Designing a minibinder against an Aspergillaceae serine hydrolase domain-containing protein

Target sequence: MRFLSLHGSLSSGPTFDAQLGPLQQNLAADNAASFYFINAQLYGKAPEGNEGFFGPPPHYRWLDYQGVETEALHQSVRGARGNSDAPAEELLSGMIPVDITWANHKDIMEYLDKKLEENPDIEGICGYSEGASIASTYILHEQKMEQEHGRPRRIKCGIFFTGLPPIDEKKGYIFADQREEMIDIQSIHVIGAADPFRCGADSLYNVCDPDTAQFFDTGKGHTVPRSGPIITELGDAIREMIQRAKEE

Starting binder sequence: MYEEEFKEFKNKEELVDEIWEENEELGFLIMILIDLMLLLGLFGFSKEEIKEYIKEAKEYLDAVKEKAKEYGLEERMEPIIEMLEKGIEEYEKR

Here is the predicted structure of the unmutated complex.
């Protein structure tokens, strides 16, 4: 299965390719999956000298925050620890602006539609962090287009690495209590139990149908797995998900 | 292949993982700081909001330096600490 692959904020397609290197090697061994990396449409600016964290330039971002001023968020990262009893959506709301207008939402949906039209063999989507938010938003876009216009869905499964919830154009992040429809396709949610921002990934999982969504815990932080037996385990989970998606 | 162009990126990701395995508290502090650098770039925070996050980031960076010295990891962690210092300085100027 071929996956449309969406990088994180202030990153790039080539950087996400490098992040997935070991997992790609595992999945390529039996041709189980391959990945098609694209760049977001907007330039971003990582801090100078931080290429060790964000990869080499150019740096891209998915979302246009222009003209948005946040009313939140002097809350300390300490208050958003993953061991809190508070709901994930409440924790995330204390860390980042969640009810903002995303100026380029329509442009992103059209961009992804075009990429899939140009590459008709792509039936999977994956994303890291902000890219997972965009990937899940596109899945909901396809569900809406099918319901309202009878347009067939192309995406049959998703992989979300340390994700964030999908976005509504006008309401910002979509939480489980604010949606009328779940994400109903097969998905794997790669989550770091020690990630101080884990609440983003939990909030994304919560908008998915629990019968089709699977957790995969790395036991680490806000990272993609790169070594050890976890690569084999995740590769096997992805192969099983692909099989379930093909049976539908 | 992106091997040479991405070698520094891969080496620093591996170093963060190694520090985490040796000292979870220090690894956690480093991950908080990296995530703060991303957060400050991602959203259109006001100048006053940036000031508050930078104040918190400086406190975490001081703790990282003290822990690195305590555990004899100063030289090994120097590339990470220098990157974090540069990131904080760049956001402070904005």
């Amino acid at each position: 299965m071929r996956f449309l692959s969406l990088h994180g904020s202030l990153s790039s397609g080539p950087t996400f390719d490098a992040q997935l290197g070991p997992l790609q090697q595992n999945l390529a061994a039996d041709n189980a999956a391959s990945f098609y990396f694209i760049n977001a449409q907007l330039y971003g600016k990582a801090p100078e000298g931080n290429e060790g964290f964000f990869g080499p330039p150019p740096h891209y971002r998915w979302l246009d925050y222009q003209g948005v001023e946040t009313e939140a968020l002097h809350q300390s990262v300490r208050g958003a620890r993953g061991n809190s009893d508070a709901p994930a959506e409440e924790l995330l709301s204390g860390m980042i602006p969640v009810d903002i207008t995303w100026a380029n939402h329509k442009d992103i949906m059209e961009y992804l539609d075009k990429k899939l039209e140009e590459n008709p063999d792509i039936e999977g989507i994956c994303g890291y962090s902000e890219g997972a938010s965009i990937a899940s938003t596109y899945i909901l876009h396809e569900q809406k287009m099918e319901q309202e216009h009878g347009r067939p869905r192309r995406i049959k499964c998703g992989i979300f690495f340390t994700g964030l919830p999908p976005i509504d154009e006008k309401k910002g992040y979509i939480f489980a209590d604010q949606r009328e429809e779940m994400i109903d396709i097969q998905s794997i949610h790669v989550i770091g139990a020690a990630d101080p921002f884990r609440c983003g990934a939990d909030s994304l999982y919560n908008v998915c149908d629990p019968d089709t969504a699977q957790f995969f815990d790395t036991g680490k932080g806000h990272t993609v797995p790169r070594s050890g037996p976890i690569i084999t385990e995740l590769g096997d989970a992805i192969r099983e998900m692909i099989q379930r998606a093909k049976e539908e | 292949m992106y091997e040479e162009e991405f070698k520094e990126f891969k080496n620093k990701e591996e170093l963060v993982d190694e520090i985490w395995e040796e000292n979870e508290e220090l690894g956690f502090l480093i991950m908080i700081l990296i995530d703060l650098m991303l957060l400050l770039g991602l959203f259109g925070f006001s100048k006053e909001e940036i000031k508050e996050y930078i104040k918190e980031a400086k406190e975490y960076l001081d703790a990282v330096k003290e822990k690195a010295k305590e555990y004899g990891l100063e030289e090994r962690m120097e590339p990470i600490i220098e990157m974090l210092e540069k990131g904080i300085e760049e956001y402070e100027k904005r």

All structures and outcomes here are computed predictions, and none has been confirmed by experiment.

The starting binder is the first template, meaning the best design so far. Which way does predicted affinity move on changing its tyrosine 2 to glutamate, glutamate 8 to aspartate, lysine 12 to phenylalanine and glutamate 56 to glutamine? Downward. Tyr2 loses its packing on target Pro14, Lys12 its packing on target Gly52, and Glu56 its hydrogen bond to the backbone of target Val77. The binder shifts, and none of the four new residues makes a lasting contact.

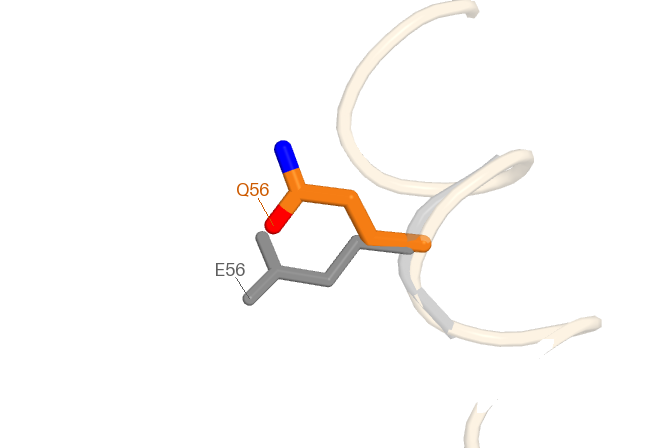
Glutamate 56 to glutamine, with the old binder overlaid on the new pose, the old side chain gray, the new one orange, and no target residue (otherwise blue) near enough to draw. Each close-up shows one of several predicted models, with close polar atoms joined by dashes; only those that persist from model to model count as bonds in the text.

Are phenylalanine 28 to tryptophan, leucine 38 to valine, phenylalanine 45 to methionine and glycine 87 to phenylalanine together a gain, a loss or a wash? A predicted loss. Trp28 still rests on target Pro196, and Met45 and Phe87 meet target Leu73 and Pro47. However, the shorter Val38 keeps only Leu10 of the target's Ser9, Leu10 and Phe54, and binder Met83 loses a backbone hydrogen bond to target Asn50. No single change can be blamed.

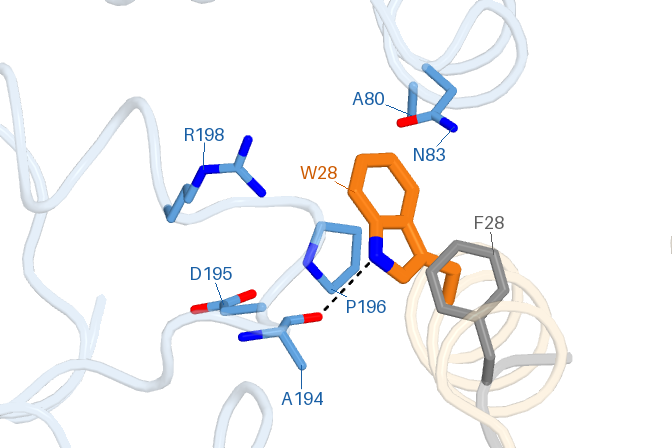
Phenylalanine 28 to tryptophan, near target Ala80, Ala194 and Pro196.

What verdict would you give tyrosine 2 to glutamate, leucine 38 to valine, leucine 42 to isoleucine and methionine 83 to proline? Neutral; modelled binding is flat. Position 2 again gives up target Pro14, but this time Val38 keeps all three of leucine's partners. Ile42 adds target Arg61 to its contact with Tyr65, while Pro83 retains target Asn50 and Phe53 and loses Gly52. The changes at 2 and 38 thus seem tolerable in the right company.

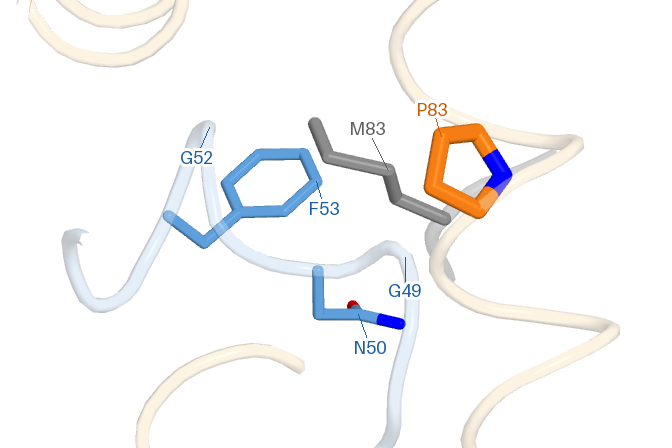
Methionine 83 to proline, beside target Asn50, Gly52 and Phe53.

Does the phenylalanine 6 to leucine variant bind less well than the template? No, it is predicted to bind about as well. In the binder's first helix, Phe6 covers target Pro14, Thr15, Ala18 and Pro56, whereas leucine reaches only the prolines. Hydrophobic cover of those two may suffice, perhaps helped by a new salt bridge from binder Glu14 to target Arg226.

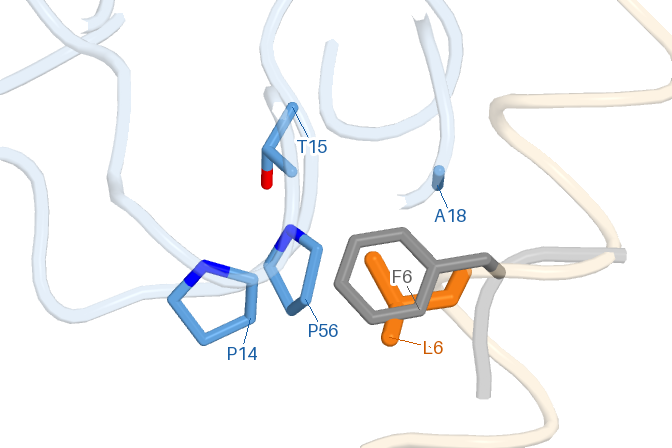
Phenylalanine 6 to leucine, with target Pro14, Thr15, Ala18 and Pro56.

In which direction does phenylalanine 9 to asparagine shift affinity? Steeply downward, the prediction says. One helical turn beyond position 6, Phe9 lies among target Thr15, Gln19, Phe53, Phe54 and Gly55. With asparagine, the binder has no reliable placement on the target. A small polar amide is probably a poor substitute for a broad ring against this partly aromatic patch.

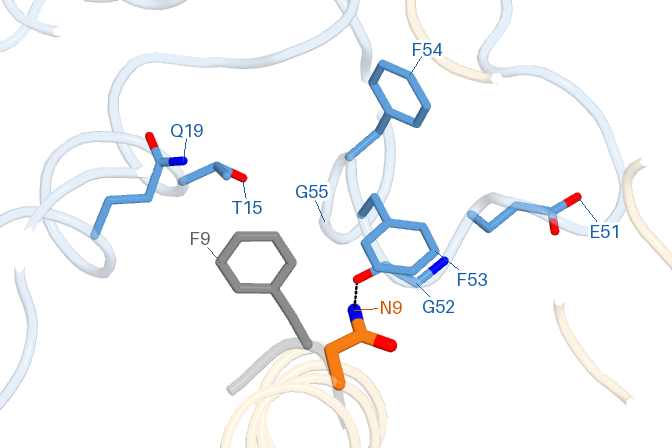
Phenylalanine 9 to asparagine, among target Thr15, Gln19, Phe53, Phe54 and Gly55.

Is it a gain, a loss or a wash to change glutamate 13 to glutamine, aspartate 17 to glutamate, tryptophan 20 to phenylalanine and methionine 31 to glutamate? A large predicted gain, and this variant becomes the template. The old residues 13, 17 and 31 only graze the target. Now Gln13 hydrogen bonds to the backbone of target Gly52, and the longer Glu17 forms a salt bridge with target Lys220 and hydrogen bonds to Ser227 and the Arg226 backbone.

Phe20 keeps target Ala194 and adds Lys220 and Gly221. Glu31 packs against target Pro196, Gly221 and His222 and hydrogen bonds to the His222 backbone, despite the like charge of target Asp195 nearby. Fuller engagement of these target loops plausibly explains the gain, though the credit belongs to the group.

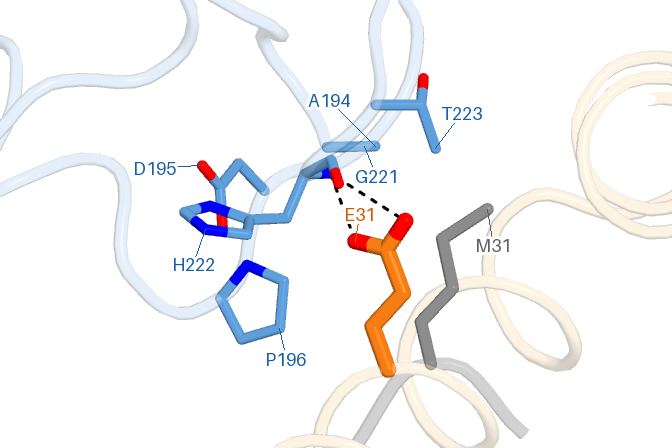
Methionine 31 to glutamate, beside target Asp195, Pro196, Gly221 and His222.

How would you judge glutamate 59 to lysine? Strongly unfavourable; computed binding falls sharply. Neither residue makes a steady contact from this spot in the binder's third helix, yet binder Glu31 loses its packing on target Pro196 and His222. The charge reversal may act indirectly, but the contacts do not explain so large a drop.

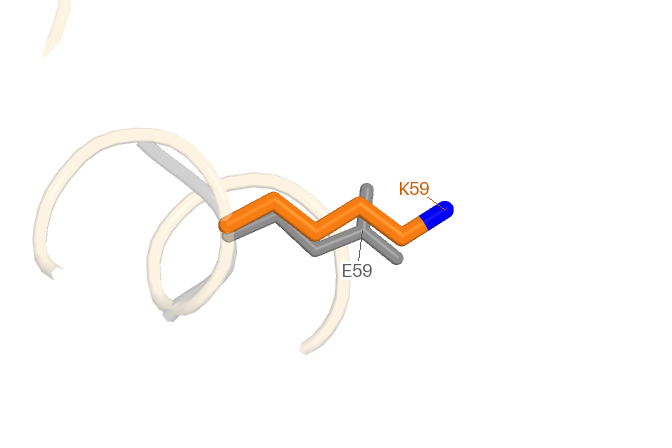
Glutamate 59 to lysine, with the old binder overlaid on the new pose and no target residue near enough to draw.

Is binding weaker with aspartate 35 to methionine? No, it is predicted to be stronger, and the change joins the template. Both side chains, in the binder's second helix, lie against target Phe197. A flexible, nonpolar methionine likely suits that ring better than a carboxylate, which is costly to strip of water. Binder Tyr53 and Arg94 also gain packing on target Thr70 and Lys45, respectively.

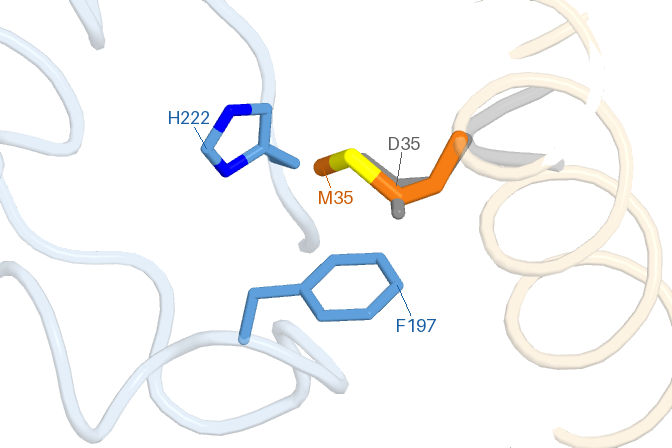
Aspartate 35 to methionine, next to target Phe197 and His222.

Which way does leucine 42 to isoleucine, on its own, move affinity? Neither way; it is likely unchanged. Both residues touch target Leu10 and Arg61, and isoleucine trades target Ser9 for Tyr65. With the same size and hydrophobic character, it appears to make an even exchange.

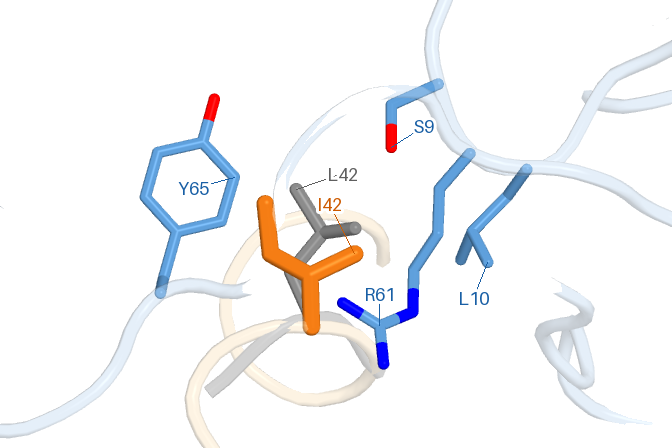
Leucine 42 to isoleucine, with target Ser9, Leu10, Arg61 and Tyr65.

Gain, loss or wash for phenylalanine 9 to leucine? A large predicted loss. Phe9 in this template touches target Thr15, Ala18, Gln19, Phe53, Phe54 and Gly55, and leucine keeps only Gly55. Binder Gln13 also loses its hydrogen bond, and binder Glu14 its salt bridge to target Arg226. Taken with the asparagine result, this suggests that the site needs the ring's size and flat shape as well as its hydrophobicity.

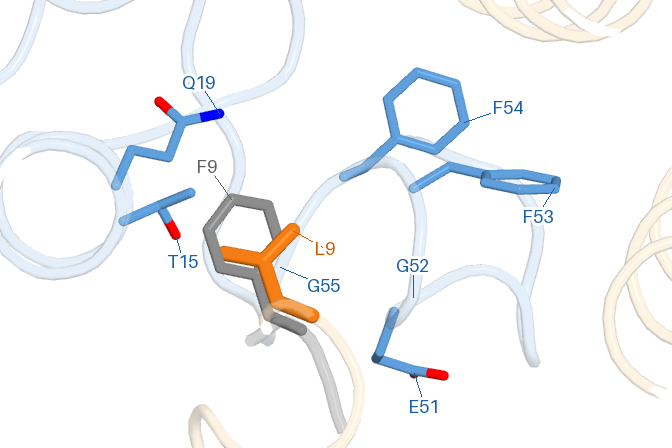
Phenylalanine 9 to leucine, among target Thr15, Gln19, Phe53, Phe54 and Gly55.

What is your verdict on glutamate 31 to serine? Neutral; predicted binding holds level. Serine keeps target Pro196 and gives up Gly221 and His222, but also removes the negative charge near target Asp195. These effects may cancel, and Glu31 seems dispensable in this template.

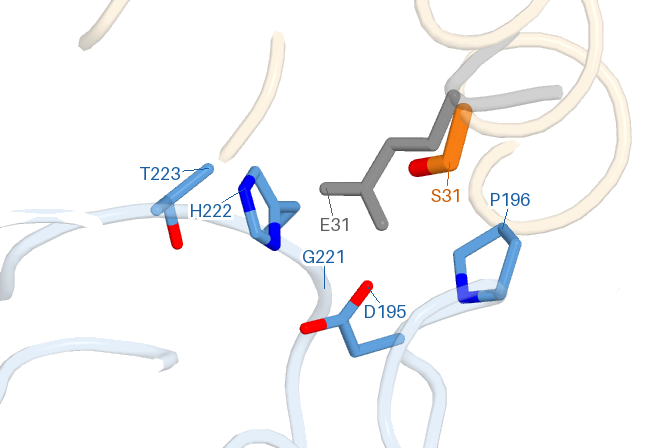
Glutamate 31 to serine, beside target Asp195, Pro196, Gly221 and His222.

Does the leucine 39 to phenylalanine variant fall behind the template? No, it is expected to bind just as well. Leucine packs against target Leu73, whereas the larger ring meets target Ile96 and Phe197 instead. One hydrophobic contact surface replaces another, apparently with little net effect.

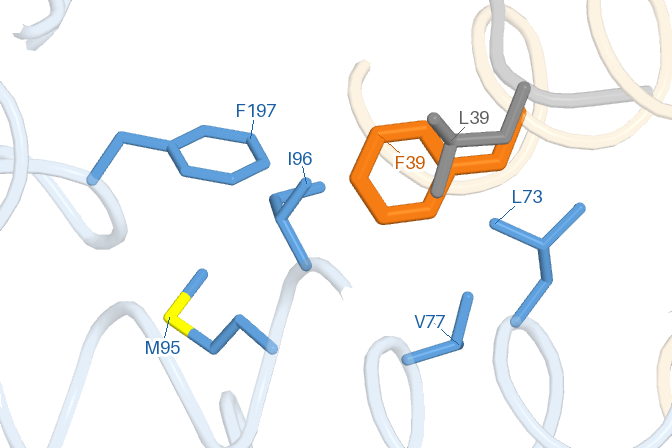
Leucine 39 to phenylalanine, with target Leu73, Ile96 and Phe197.

Where does affinity go with phenylalanine 28 to tyrosine, leucine 36 to isoleucine, phenylalanine 45 to isoleucine and glutamate 59 to alanine? Down, according to the prediction. Tyr28 keeps target Pro196 and adds Ala194 but leaves Ala80 and Arg81. Ile45 holds target Leu73 and loses Thr70, Ile36 settles closer against target Val77, and position 59 still has no steady partner. Lost aromatic packing may matter, as may removing Glu59, but this variant cannot separate them.

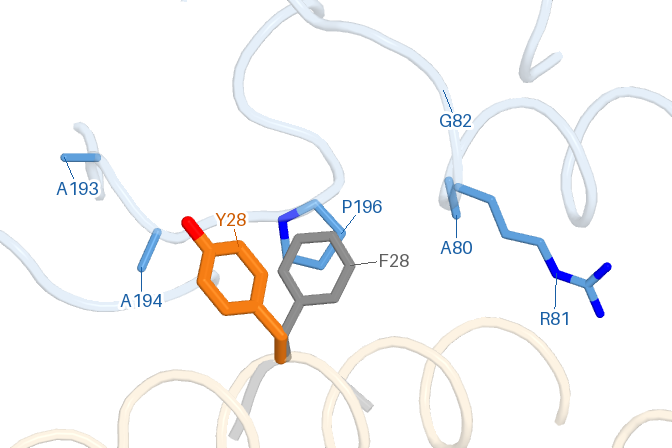
Phenylalanine 28 to tyrosine, near target Ala80, Arg81, Ala194 and Pro196.

Do phenylalanine 9 to arginine, glutamate 17 to aspartate, leucine 42 to tyrosine and glutamate 90 to methionine add up to a gain, a loss or a wash? A large computed loss. Arg9 holds none of the ring's contacts, the shorter Asp17 loses the salt bridge to target Lys220, and binder Phe6 comes away from target Pro14, Thr15 and Ala18. Tyr42 gains a hydrogen bond to target Glu130, while Met90 keeps target Glu48 but loses Pro47. The single changes at position 9 make it the leading suspect, though it is not isolated here.

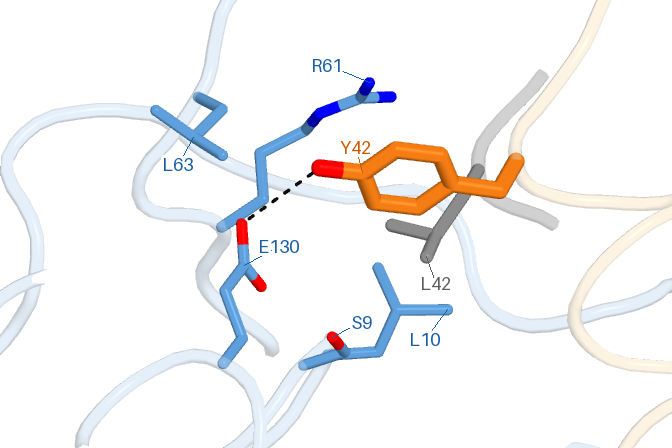
Leucine 42 to tyrosine, with target Ser9, Leu10, Arg61 and Glu130.

How would you rate glutamate 5 to arginine, isoleucine 34 to valine, leucine 42 to isoleucine and arginine 94 to glutamate? Unfavourable; modelled binding goes down. Arg5 gains packing on target Pro56 and a hydrogen bond to the Pro57 backbone, and Val34 still touches target Phe53. However, Glu94 loses arginine's packing and hydrogen bond at target Lys45, and binder Phe9 slips off target Phe54. Ile42 trades target Ser9 and Arg61 for Tyr65, but it is neutral alone, so the cause probably lies in the other changes or the combination.

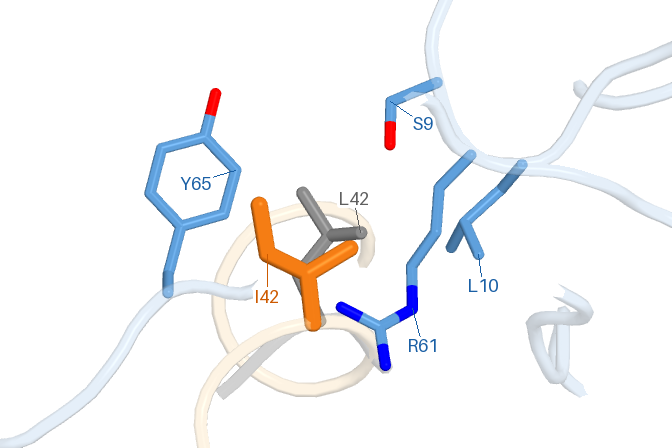
Leucine 42 to isoleucine in this variant, with target Ser9, Leu10, Arg61 and Tyr65.

Does methionine 37 to tyrosine weaken binding? No, predicted binding is about the same. Tyrosine keeps methionine's contact with target Phe54 and extends to target Pro47, while binder Phe9 loses touch with that same Phe54. The new packing may simply offset what is lost.

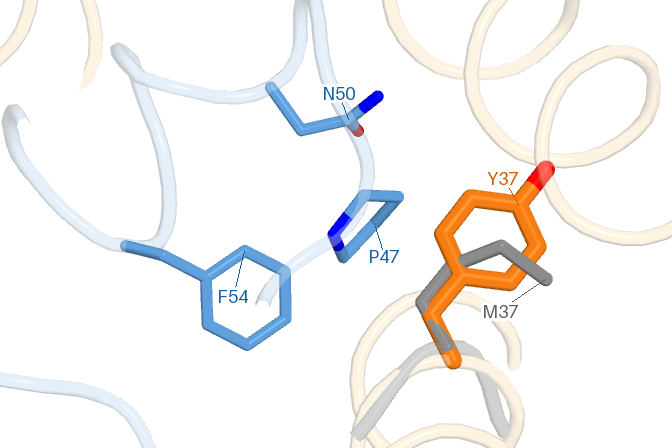
Methionine 37 to tyrosine, beside target Pro47, Asn50 and Phe54.

In which direction does glutamate 49 to valine shift affinity? Neither; the prediction is essentially unchanged. Glu49, in the binder's third helix, packs against and hydrogen bonds to target Thr70, which valine merely brushes. That bond seems to contribute little, perhaps because water can replace it.

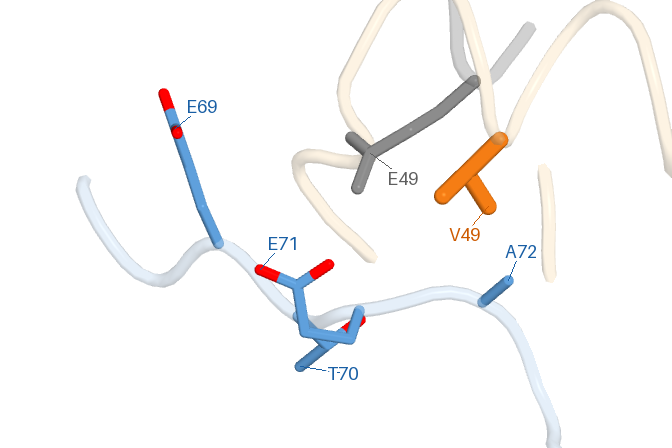
Glutamate 49 to valine, near target Glu69, Thr70 and Glu71.

The best design overall carries Gln13, Glu17, Phe20, Glu31 and Met35. It has a confidently modelled interface and is predicted to bind far better than the starting binder.

Final binder sequence: MYEEEFKEFKNKQELVEEIFEENEELGFLIEILIMLMLLLGLFGFSKEEIKEYIKEAKEYLDAVKEKAKEYGLEERMEPIIEMLEKGIEEYEKR

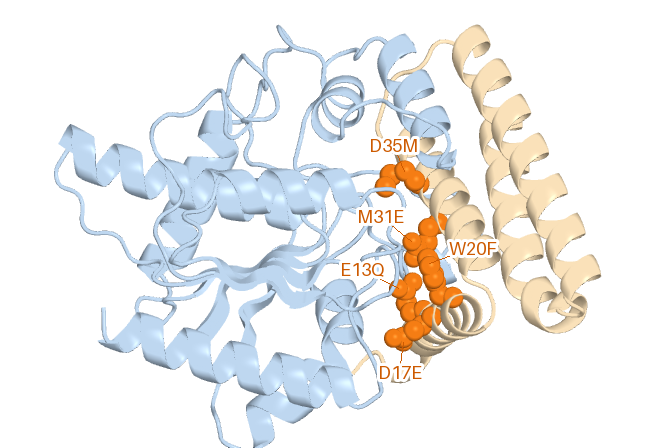
The final complex, with the target pale blue, the binder pale orange and the side chains that differ from the start as orange spheres.

The predictions favor, above all, phenylalanine at binder position 9, against the target's Thr15, Gln19 and Phe53 to Gly55. They also favor nonpolar methionine over aspartate at 35, facing target Phe197. Binder Gln13, Glu17, Phe20 and Glu31 are favored as a set, reaching target Gly52 and the loops around Ala194 and Lys220, although serine serves equally at 31. Binder positions 6, 37, 39 and 42 accept the alternative hydrophobic or aromatic residues tried singly, and 49 can do without its hydrogen bond.

The predictions argue against smaller or polar replacements for binder Phe9 and against lysine at 59, despite its lack of direct contact. More tentatively, they favor keeping binder Phe28, Phe45, Glu56 and Arg94, whose replacements appear only in combinations with weaker predicted binding.